The target was an Imm33 domain-containing protein, a bacterial immunity protein; the chain modelled may be one domain of it. The binder was a 70-residue minibinder. Every binding verdict below is a prediction drawn from a computed model of the interface, and the structures, too, are computed rather than measured.

Target sequence: MAKKIFKLSADEIVSFVPGYGGCIASDRITVDGAPVGYMYRDAPFRPEDSGWCFLAGDEDEAYMADETKHEVYDVNTIANYDPDIVPFLDAEEGSHFARDEDGIFQPVEEDDEEEGDD

Starting design: MPKRLSKREREYLRIYREAAEIVEKIAKEMGLPPPYGYYGGYNEESRKYADRYRELFKIIVELLKKEAEQ

Folding the sequences together gives this model.
């Protein structure tokens, strides 16, 4: 049975931004060590759910569709992996951010186009 | 250029977040530790249940994907 080996151990996680709640992040960040490249905040299901999703931004459709490549985390844990997310954590629901060519998070709009099948 | 997520990709993420919420709710109702923690995955106490939480998460994701196709 293969176990995930995370880049950060418990000893390496510090309490930066406790209290935002749970989030989904891809293994690209926590297992492969890539920086967060895309993040967005959806409506939380409960107060314990932050509504945040964090991706490296290089996940292809097969990776995105693979539930084994994603885990639930405390938002604080992902902030330890990439502190650049911290200034954005209070963004309102529906906010989307992606890094530009200089590596700076910029607001972006969600893509509303269907893939041609509706 | 900044990345944009397709509607389908956002739907996968919404499904994963909802599945994670359901796993957390089940854990809470059963008096078990939450499925997340302070480091790279589950906290120390939650690690005993990690494989079971992953299996439950997968089952719930499959259910939610089926619902989304209707």
């Amino acid at each position: 049975m293969a176990k995930k080996i995370f880049k950060l151990s418990a000893d390496e996680i510090v309490s930066f931004v406790p209290g935002y709640g749970g989030c989904i992040a891809s293994d690209r960040i926590t297992v492969d060590g890539a920086p967060v490249g895309y993040m967005y905040r959806d409506a939380p299901f409960r107060p314990e759910d932050s509504g945040w999703c964090f991706l490296a931004g290089d996940e292809d459709e097969a990776y995105m569709a693979d539930e084994t490549k994603h885990e639930v985390y405390d938002v604080n844990t992902i902030a330890n992996y990439d502190p650049d997310i911290v200034p954005f954590l209070d963004a309102e629901e529906g906010s989307h951010f992606a890094r530009d060519e200089d590596g700076i998070f910029q607001p972006v709009e969600e893509d509303d186009e269907e893939e041609g099948d509706d | 250029m900044p990345k944009r997520l397709s509607k389908r990709e956002r739907e996968y993420l919404r499904i994963y977040r909802e599945a994670a919420e359901i796993v957390e709710k089940i854990a809470k109702e059963m008096g078990l530790p939450p499925p997340y923690g302070y480091y790279g995955g589950y906290n120390e106490e939650s690690r005993k249940y990690a494989d079971r939480y992953r299996e439950l998460f997968k089952i719930i994701v499959e259910l939610l994907k089926k619902e989304a196709e209707q």

The starting design had two helices joined by a loop. Helix 1 supplied most of the interface. Its L13 sat among the target's Y40, C53, L55 and M64, Y16 lay beside I24, E67 and H70, and R17 formed salt bridges with D42 and D49. R10 reached the acidic stretch near the target's C-terminus. The N-terminal segment touched Y38, G57 and V108, while helix 2 added contacts around E67.

## Candidate 1: Y16→R + R17→I

Y16→R + R17→I was predicted to render the binder far less potent at binding the target, so the working design stayed as it was. Binder Y16 had packed against target I24, E67 and H70, with side-chain hydrogen bonds to the backbone of M64, A65 and D66. R17 had paired with D42 and D49. The model could not place either replacement reliably. Loss of the aromatic ring at 16 may have contributed, but the two mutations were not separated.

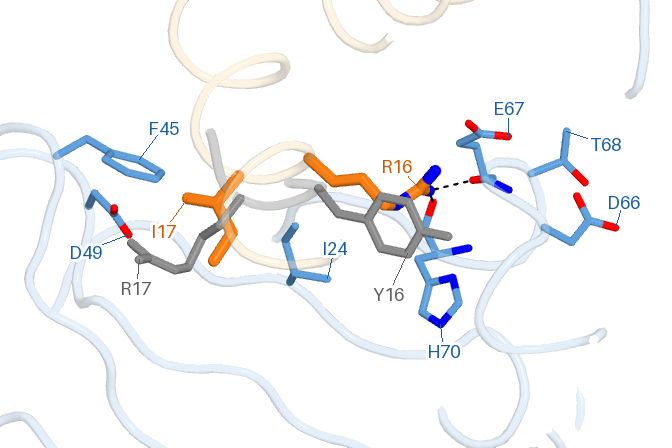
Close-up of Y16→R + R17→I, with the old side chains in gray, the new ones in orange and target residues, including I24, D49, E67 and H70, in blue. Throughout, dashed lines are the polar contacts of just the one model drawn; the text counts only contacts that most of the models share.

## Candidate 2: Y12→Q

Affinity annotation (Y12→Q): no departure from the working design was predicted, and the mutation was not carried forward. On helix 1, Y12 had packed against target M64 and A65; Q12 kept only the A65 contact. The tyrosine ring was probably contributing little here, since a smaller polar side chain served about as well.

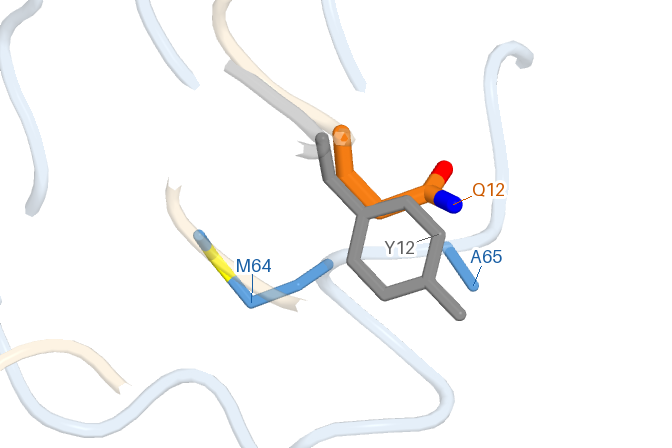
Close-up of Y12→Q beside target residues M64 and A65.

## Candidate 3: R17→F + D51→P

Re: R17→F + D51→P on this binder, it was predicted to bind the target more loosely, and the working design was retained. F17 gave up the salt bridges to target D42 and D49 but still packed against I24, F45, G51 and C53, and added W52. Residue 51, in helix 2, touched nothing on the target before or after. Proline generally suits helix interiors poorly, which may have added to the cost; the pair leaves this open.

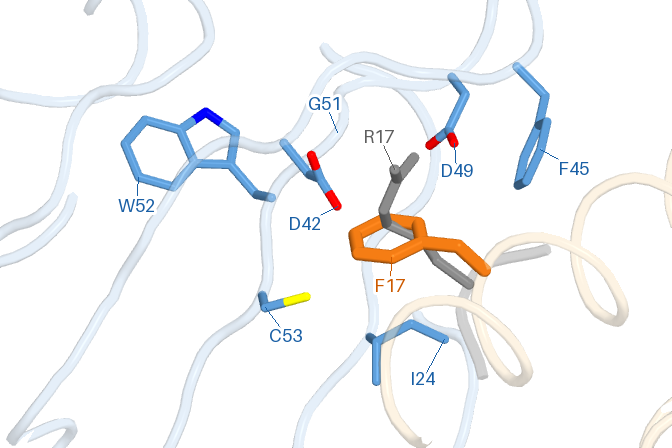
Close-up of R17→F near target residues I24, D42, F45, D49, W52 and C53.

## Candidate 4: K3→L + R10→K

Binding with K3→L + R10→K was predicted to hold at about the same level, and neither mutation was kept. L3 packed against target Y38 and G57 just as K3 had. K10 kept a salt bridge with E110 but lost the one with D112 and the side-chain hydrogen bond to the backbone of D111. Retaining a positive charge at 10 probably preserved much of what mattered there.

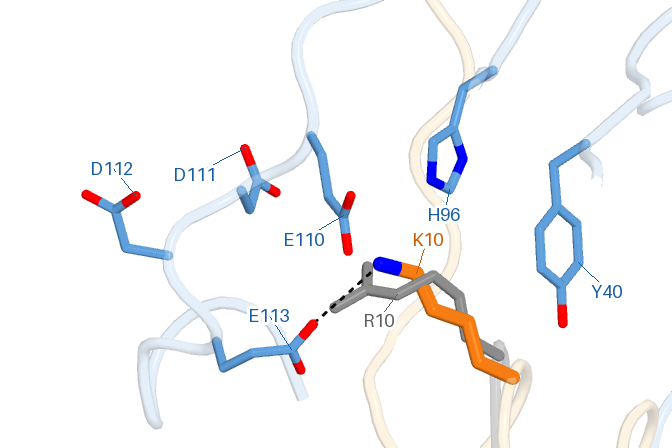
Close-up of R10→K near target residues Y40, H96, E110, D111 and D112.

## Candidate 5: P2→D + L13→K

What happened to predicted binding with P2→D + L13→K was that it went down, leaving the working design in place. D2 made only glancing contact with target V108, against which P2 had packed. K13 still lay against Y40, C53 and M64 but lost L55. A charged lysine is a poor match for so nonpolar a site, a likely part of the decline, though P2→D may have shared in it.

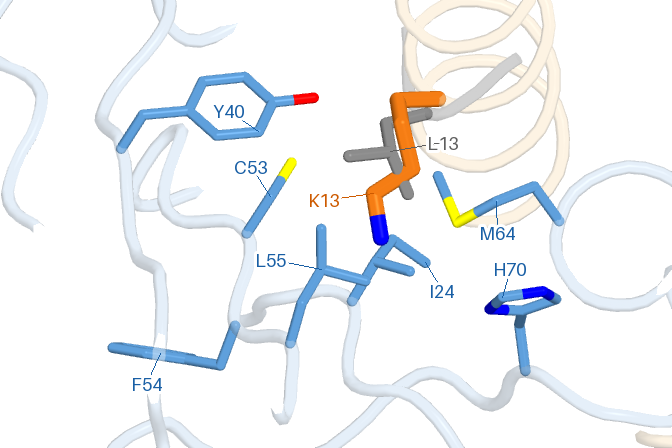
Close-up of L13→K among target residues Y40, C53, L55, M64 and H70.

## Candidate 6: R8→K + Y16→N

R8→K + Y16→N vs. the working design (predicted binding): advantage to the working design, which was kept. K8 gained packing and a salt bridge with target E61, where R8 had made no steady contact. N16 was left with only marginal contact to I24, M64, E67 and H70, and the hydrogen bonds of Y16 to the target backbone disappeared. Asparagine is probably too small to replace tyrosine here, and the new salt bridge did not make up the difference.

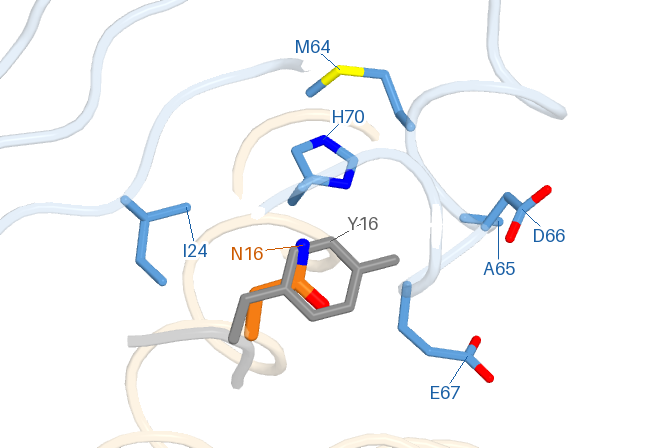
Close-up of Y16→N near target residues I24, M64, A65, D66, E67 and H70.

## Candidate 7: Y38→F

Y38→F was predicted to render the binder neither more nor less potent at binding the target, and it was not adopted. Neither Y38 nor F38, in the binder's loop, held a steady target contact. Elsewhere, L5 and L13 lost packing against target Y40, and R10 lost its salt bridge with E110. The contacts do not explain why those losses left the prediction level.

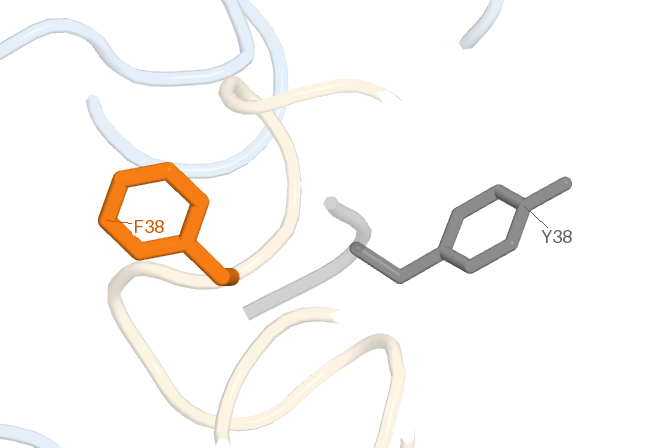
Close-up of Y38→F, with the old binder laid onto the new pose and no target residue near enough to be drawn.

## Candidate 8: Y38→G + G41→E

Affinity annotation (Y38→G + G41→E): a plain improvement over the working design was predicted, and both mutations were carried forward. G38 formed a backbone-to-backbone hydrogen bond with target V72, and E41 packed against F6, which G41 had only grazed. Nearby, binder Y39 gained E71 and V72, and the side chain of Y42 gained a hydrogen bond to the backbone of L8. Glycine's small size may have let the loop approach more closely, but the shares of the two mutations are unknown.

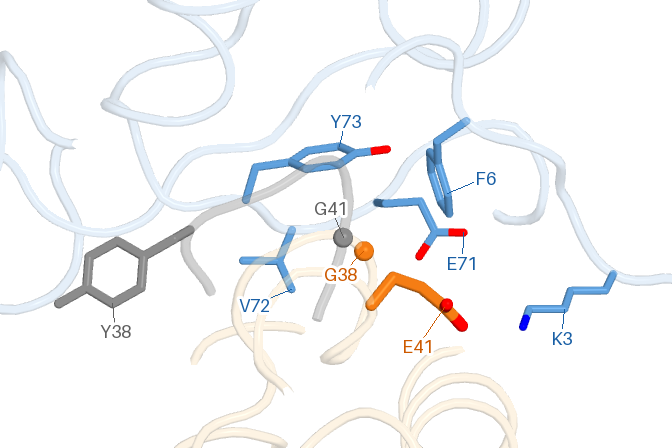
Close-up of Y38→G + G41→E, with the old binder laid onto the new pose near target residues F6, E71, V72 and Y73.

## Candidate 9: K3→R + E21→V

Re: K3→R + E21→V on this binder, it was predicted to bind the target more tightly, and both mutations joined the working design. K3 had packed against target G57; R3 also reached Y38, and its side chain hydrogen-bonded to the backbone of G57 and E59. V21 gave up a salt bridge with R46 but packed against F45, R46 and D49. Arginine's greater hydrogen-bonding capacity may have helped, though neither mutation was tested alone.

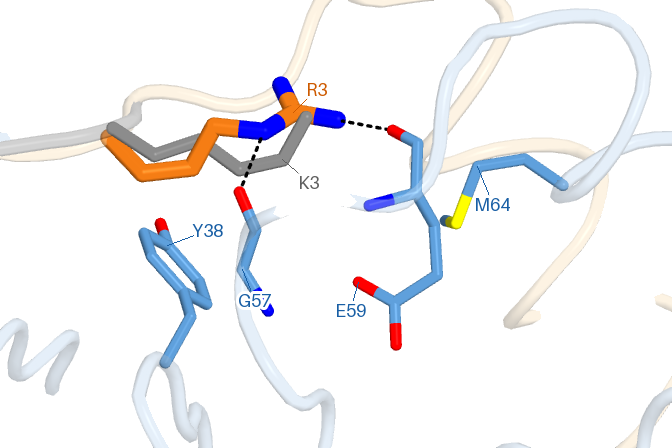
Close-up of K3→R near target residues Y38, G57, E59 and M64.

## Candidate 10: F57→H

Binding with F57→H was predicted to improve, and the mutation was carried forward. In helix 2, F57 had packed against target I24 and E67, whereas H57 made no steady contact. At the other end of the interface, P2 gained target G37 and R99, while R3 exchanged its packing and side-chain bond at G57 for a backbone-to-backbone hydrogen bond. The contacts do not clearly explain the gain.

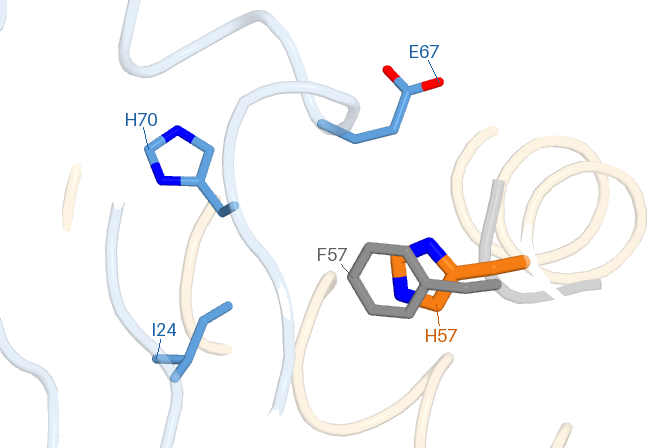
Close-up of F57→H near target residues I24, E67 and H70.

## Candidate 11: R17→F + E41→G

What happened to predicted binding with R17→F + E41→G was that it went down, and the working design was unchanged. F17 lost the salt bridges to target D42 and D49 and packed instead against G22, C23, F45, D49 and V72. G41 no longer packed against F6, and Y42 lost its hydrogen bond to the backbone of L8. Removing the E41 side chain may have weakened the loop's hold, but the pair does not isolate this.

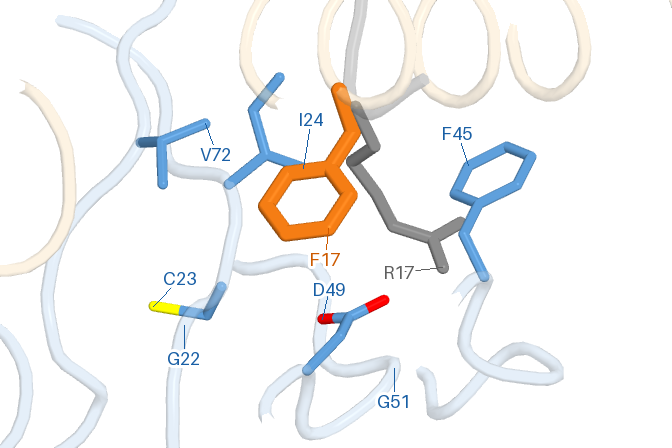
Close-up of R17→F near target residues G22, C23, F45, D49 and V72.

## Candidate 12: R17→F + R47→K

R17→F + R47→K vs. the working design (predicted binding): a tie, with neither mutation kept. F17 again exchanged its charge pairs for packing, this time against target G22, C23, I24, F45, D49 and V72. Residue 47 had no steady contact in either form. Nonpolar packing may have offset the lost salt bridges, even as G38 lost its backbone hydrogen bond with V72.

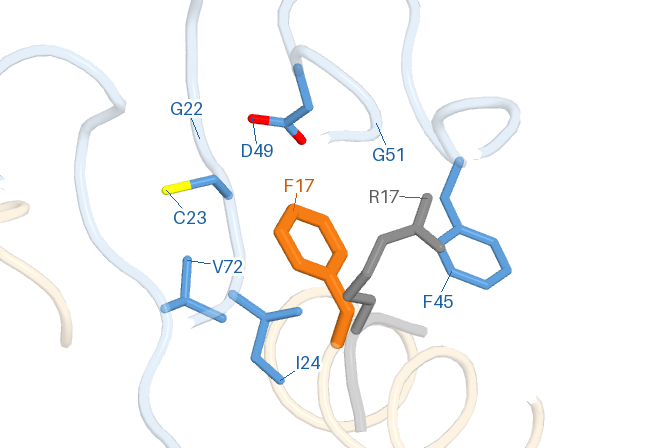
Close-up of R17→F near target residues G22, C23, I24, F45, D49 and V72.

## Candidate 13: R3→F + E18→Q

R3→F + E18→Q was predicted to render the binder less potent at binding the target, so the working design stood. R3 had bonded backbone-to-backbone with target G57 and through its side chain to the backbone of E59. F3 packed against Y38, L55, G57 and D58 instead. Q18 kept the F45 contact of E18. Phenylalanine's side chain cannot hydrogen-bond, a plausible reason for the drop.

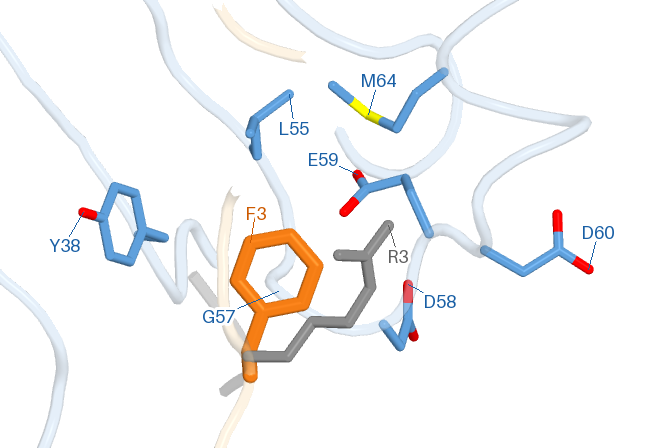
Close-up of R3→F near target residues Y38, L55, G57, D58 and E59.

## Candidate 14: G38→M + Y42→F

Affinity annotation (G38→M + Y42→F): a decline from the working design was predicted, and neither mutation was kept. Y42 had packed among target F6, L8, S9, A10, I13, Y73 and T77, with side-chain hydrogen bonds to Y81 and the backbone of L8. F42 held none of these. M38 packed against V72 but lost the backbone bond that G38 had made there. The bulk of methionine may have pushed the loop away, though either mutation could have contributed.

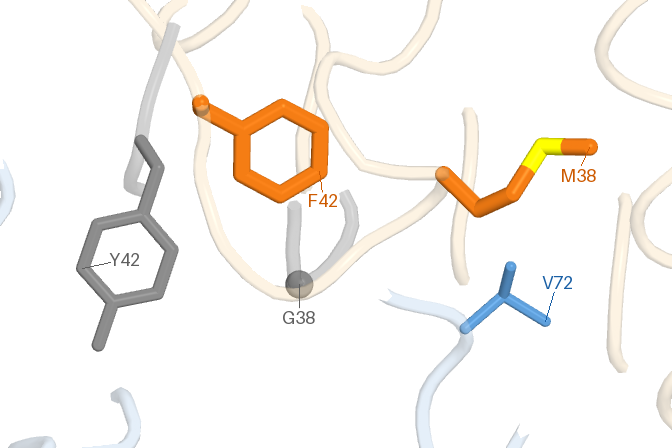
Close-up of G38→M + Y42→F, with the old binder laid onto the new pose near target residue V72.

## Candidate 15: K25→E

Re: K25→E on this binder, it was predicted to bind the target more loosely, and the working design was kept. K25 had made no steady contact; E25 packed against target R46 and formed a salt bridge with it. P2 lost R99, while R3 gained D60 and R17 gained G51. The contacts do not explain the decline, since the local change looked favorable.

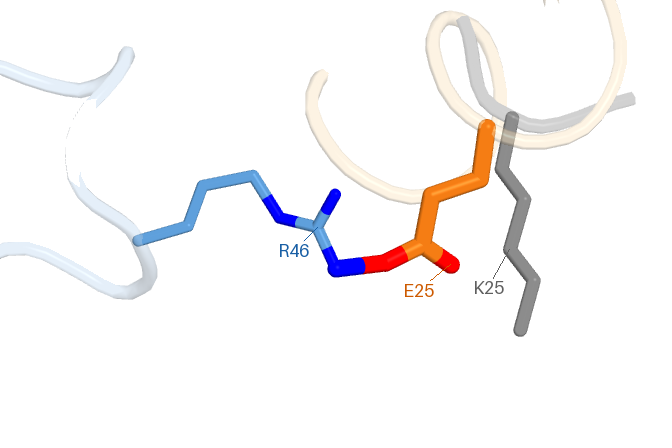
Close-up of K25→E near target residue R46.

## Candidate 16: R17→F + G37→T

Binding with R17→F + G37→T was predicted to improve, and both mutations were carried forward. F17 replaced the salt bridges to target D42 and D49 with packing against G22, C23, D49 and V72. T37 made only slight contact with D74, and the backbone hydrogen bonds of binder residues 37 and 38 with V72 were lost. P2 gained A98, R3 gained D60 and Y16 gained D66. F17's nonpolar packing may have helped, but T37 was never tested separately.

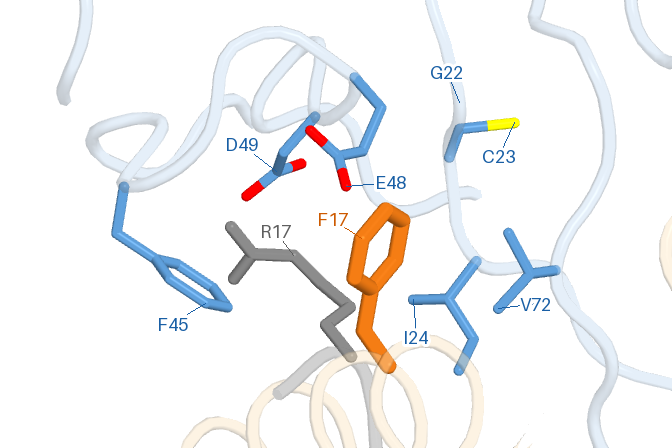
Close-up of R17→F near target residues G22, C23, F45, D49 and V72.

## Candidate 17: S6→V + R8→F

What happened to predicted binding with S6→V + R8→F was that it went down by a large margin, and the working design was not replaced. V6 packed against target D60, E61 and M64, and F8 against I24, C53, L55, M64 and H70. Yet the whole pose moved: P2 lost G37 and A98, and R3 lost its backbone bond with G57. The added nonpolar side chains may have favored a different, weaker placement.

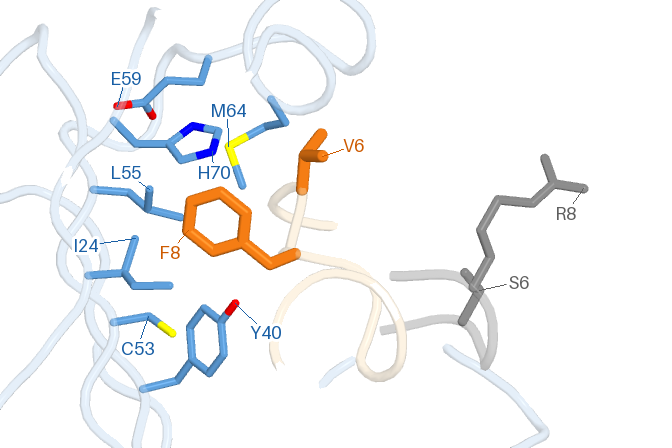
Close-up of S6→V + R8→F, with the old binder laid onto the new pose near target residues I24, C53, L55, M64 and H70.

## The final design

The best design overall was candidate 16, predicted to bind far better than the starting design.

Final design: MPRRLSKREREYLRIYFEAAVIVEKIAKEMGLPPPYTGYGEYNEESRKYADRYRELHKIIVELLKKEAEQ

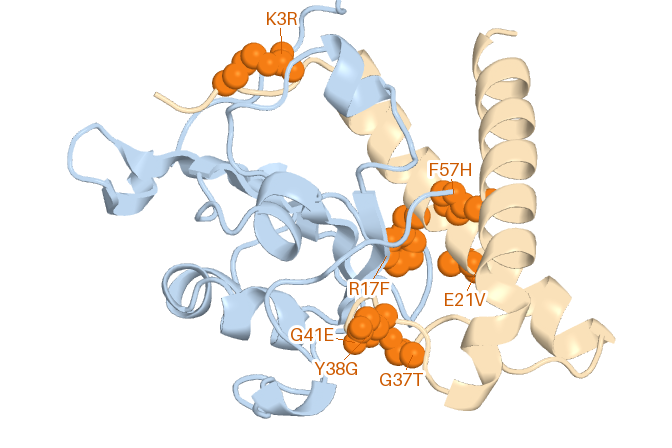
The whole final complex, with the target in pale blue, the binder in pale orange and side chains that differ from the start shown as orange spheres.

## What this target wants from a binder

The predictions favored a helix 1 with a nonpolar residue at 13, where L13 sat among target I24, Y40, C53, L55, M64 and H70, and a tyrosine at 16, which combined packing with hydrogen bonds to the target backbone. Both candidates that replaced Y16 declined, as did the one placing lysine at 13, though always alongside a second mutation. Position 17 depended on context: phenylalanine appeared in candidates that fell, tied and rose, so its benefit cannot be separated from G37→T.

At the N-terminus, arginine at 3 looked preferable to phenylalanine, with hydrogen bonding near G57 and E59 the likely reason. In the loop, the predictions favored glycine at 38, glutamate at 41 against F6, and tyrosine at 42 in its pocket around L8, A10 and Y73, though these too were only tested in pairs. Position 12 tolerated glutamine, and histidine was preferred to phenylalanine at 57 for reasons the contacts leave unclear.

The predictions advised against lysine at 13, small or charged replacements at 16, and extra nonpolar bulk at 6 and 8 together. They also cautioned against counting a new salt bridge as a gain in itself: those at E61 and R46 both appeared in candidates that declined.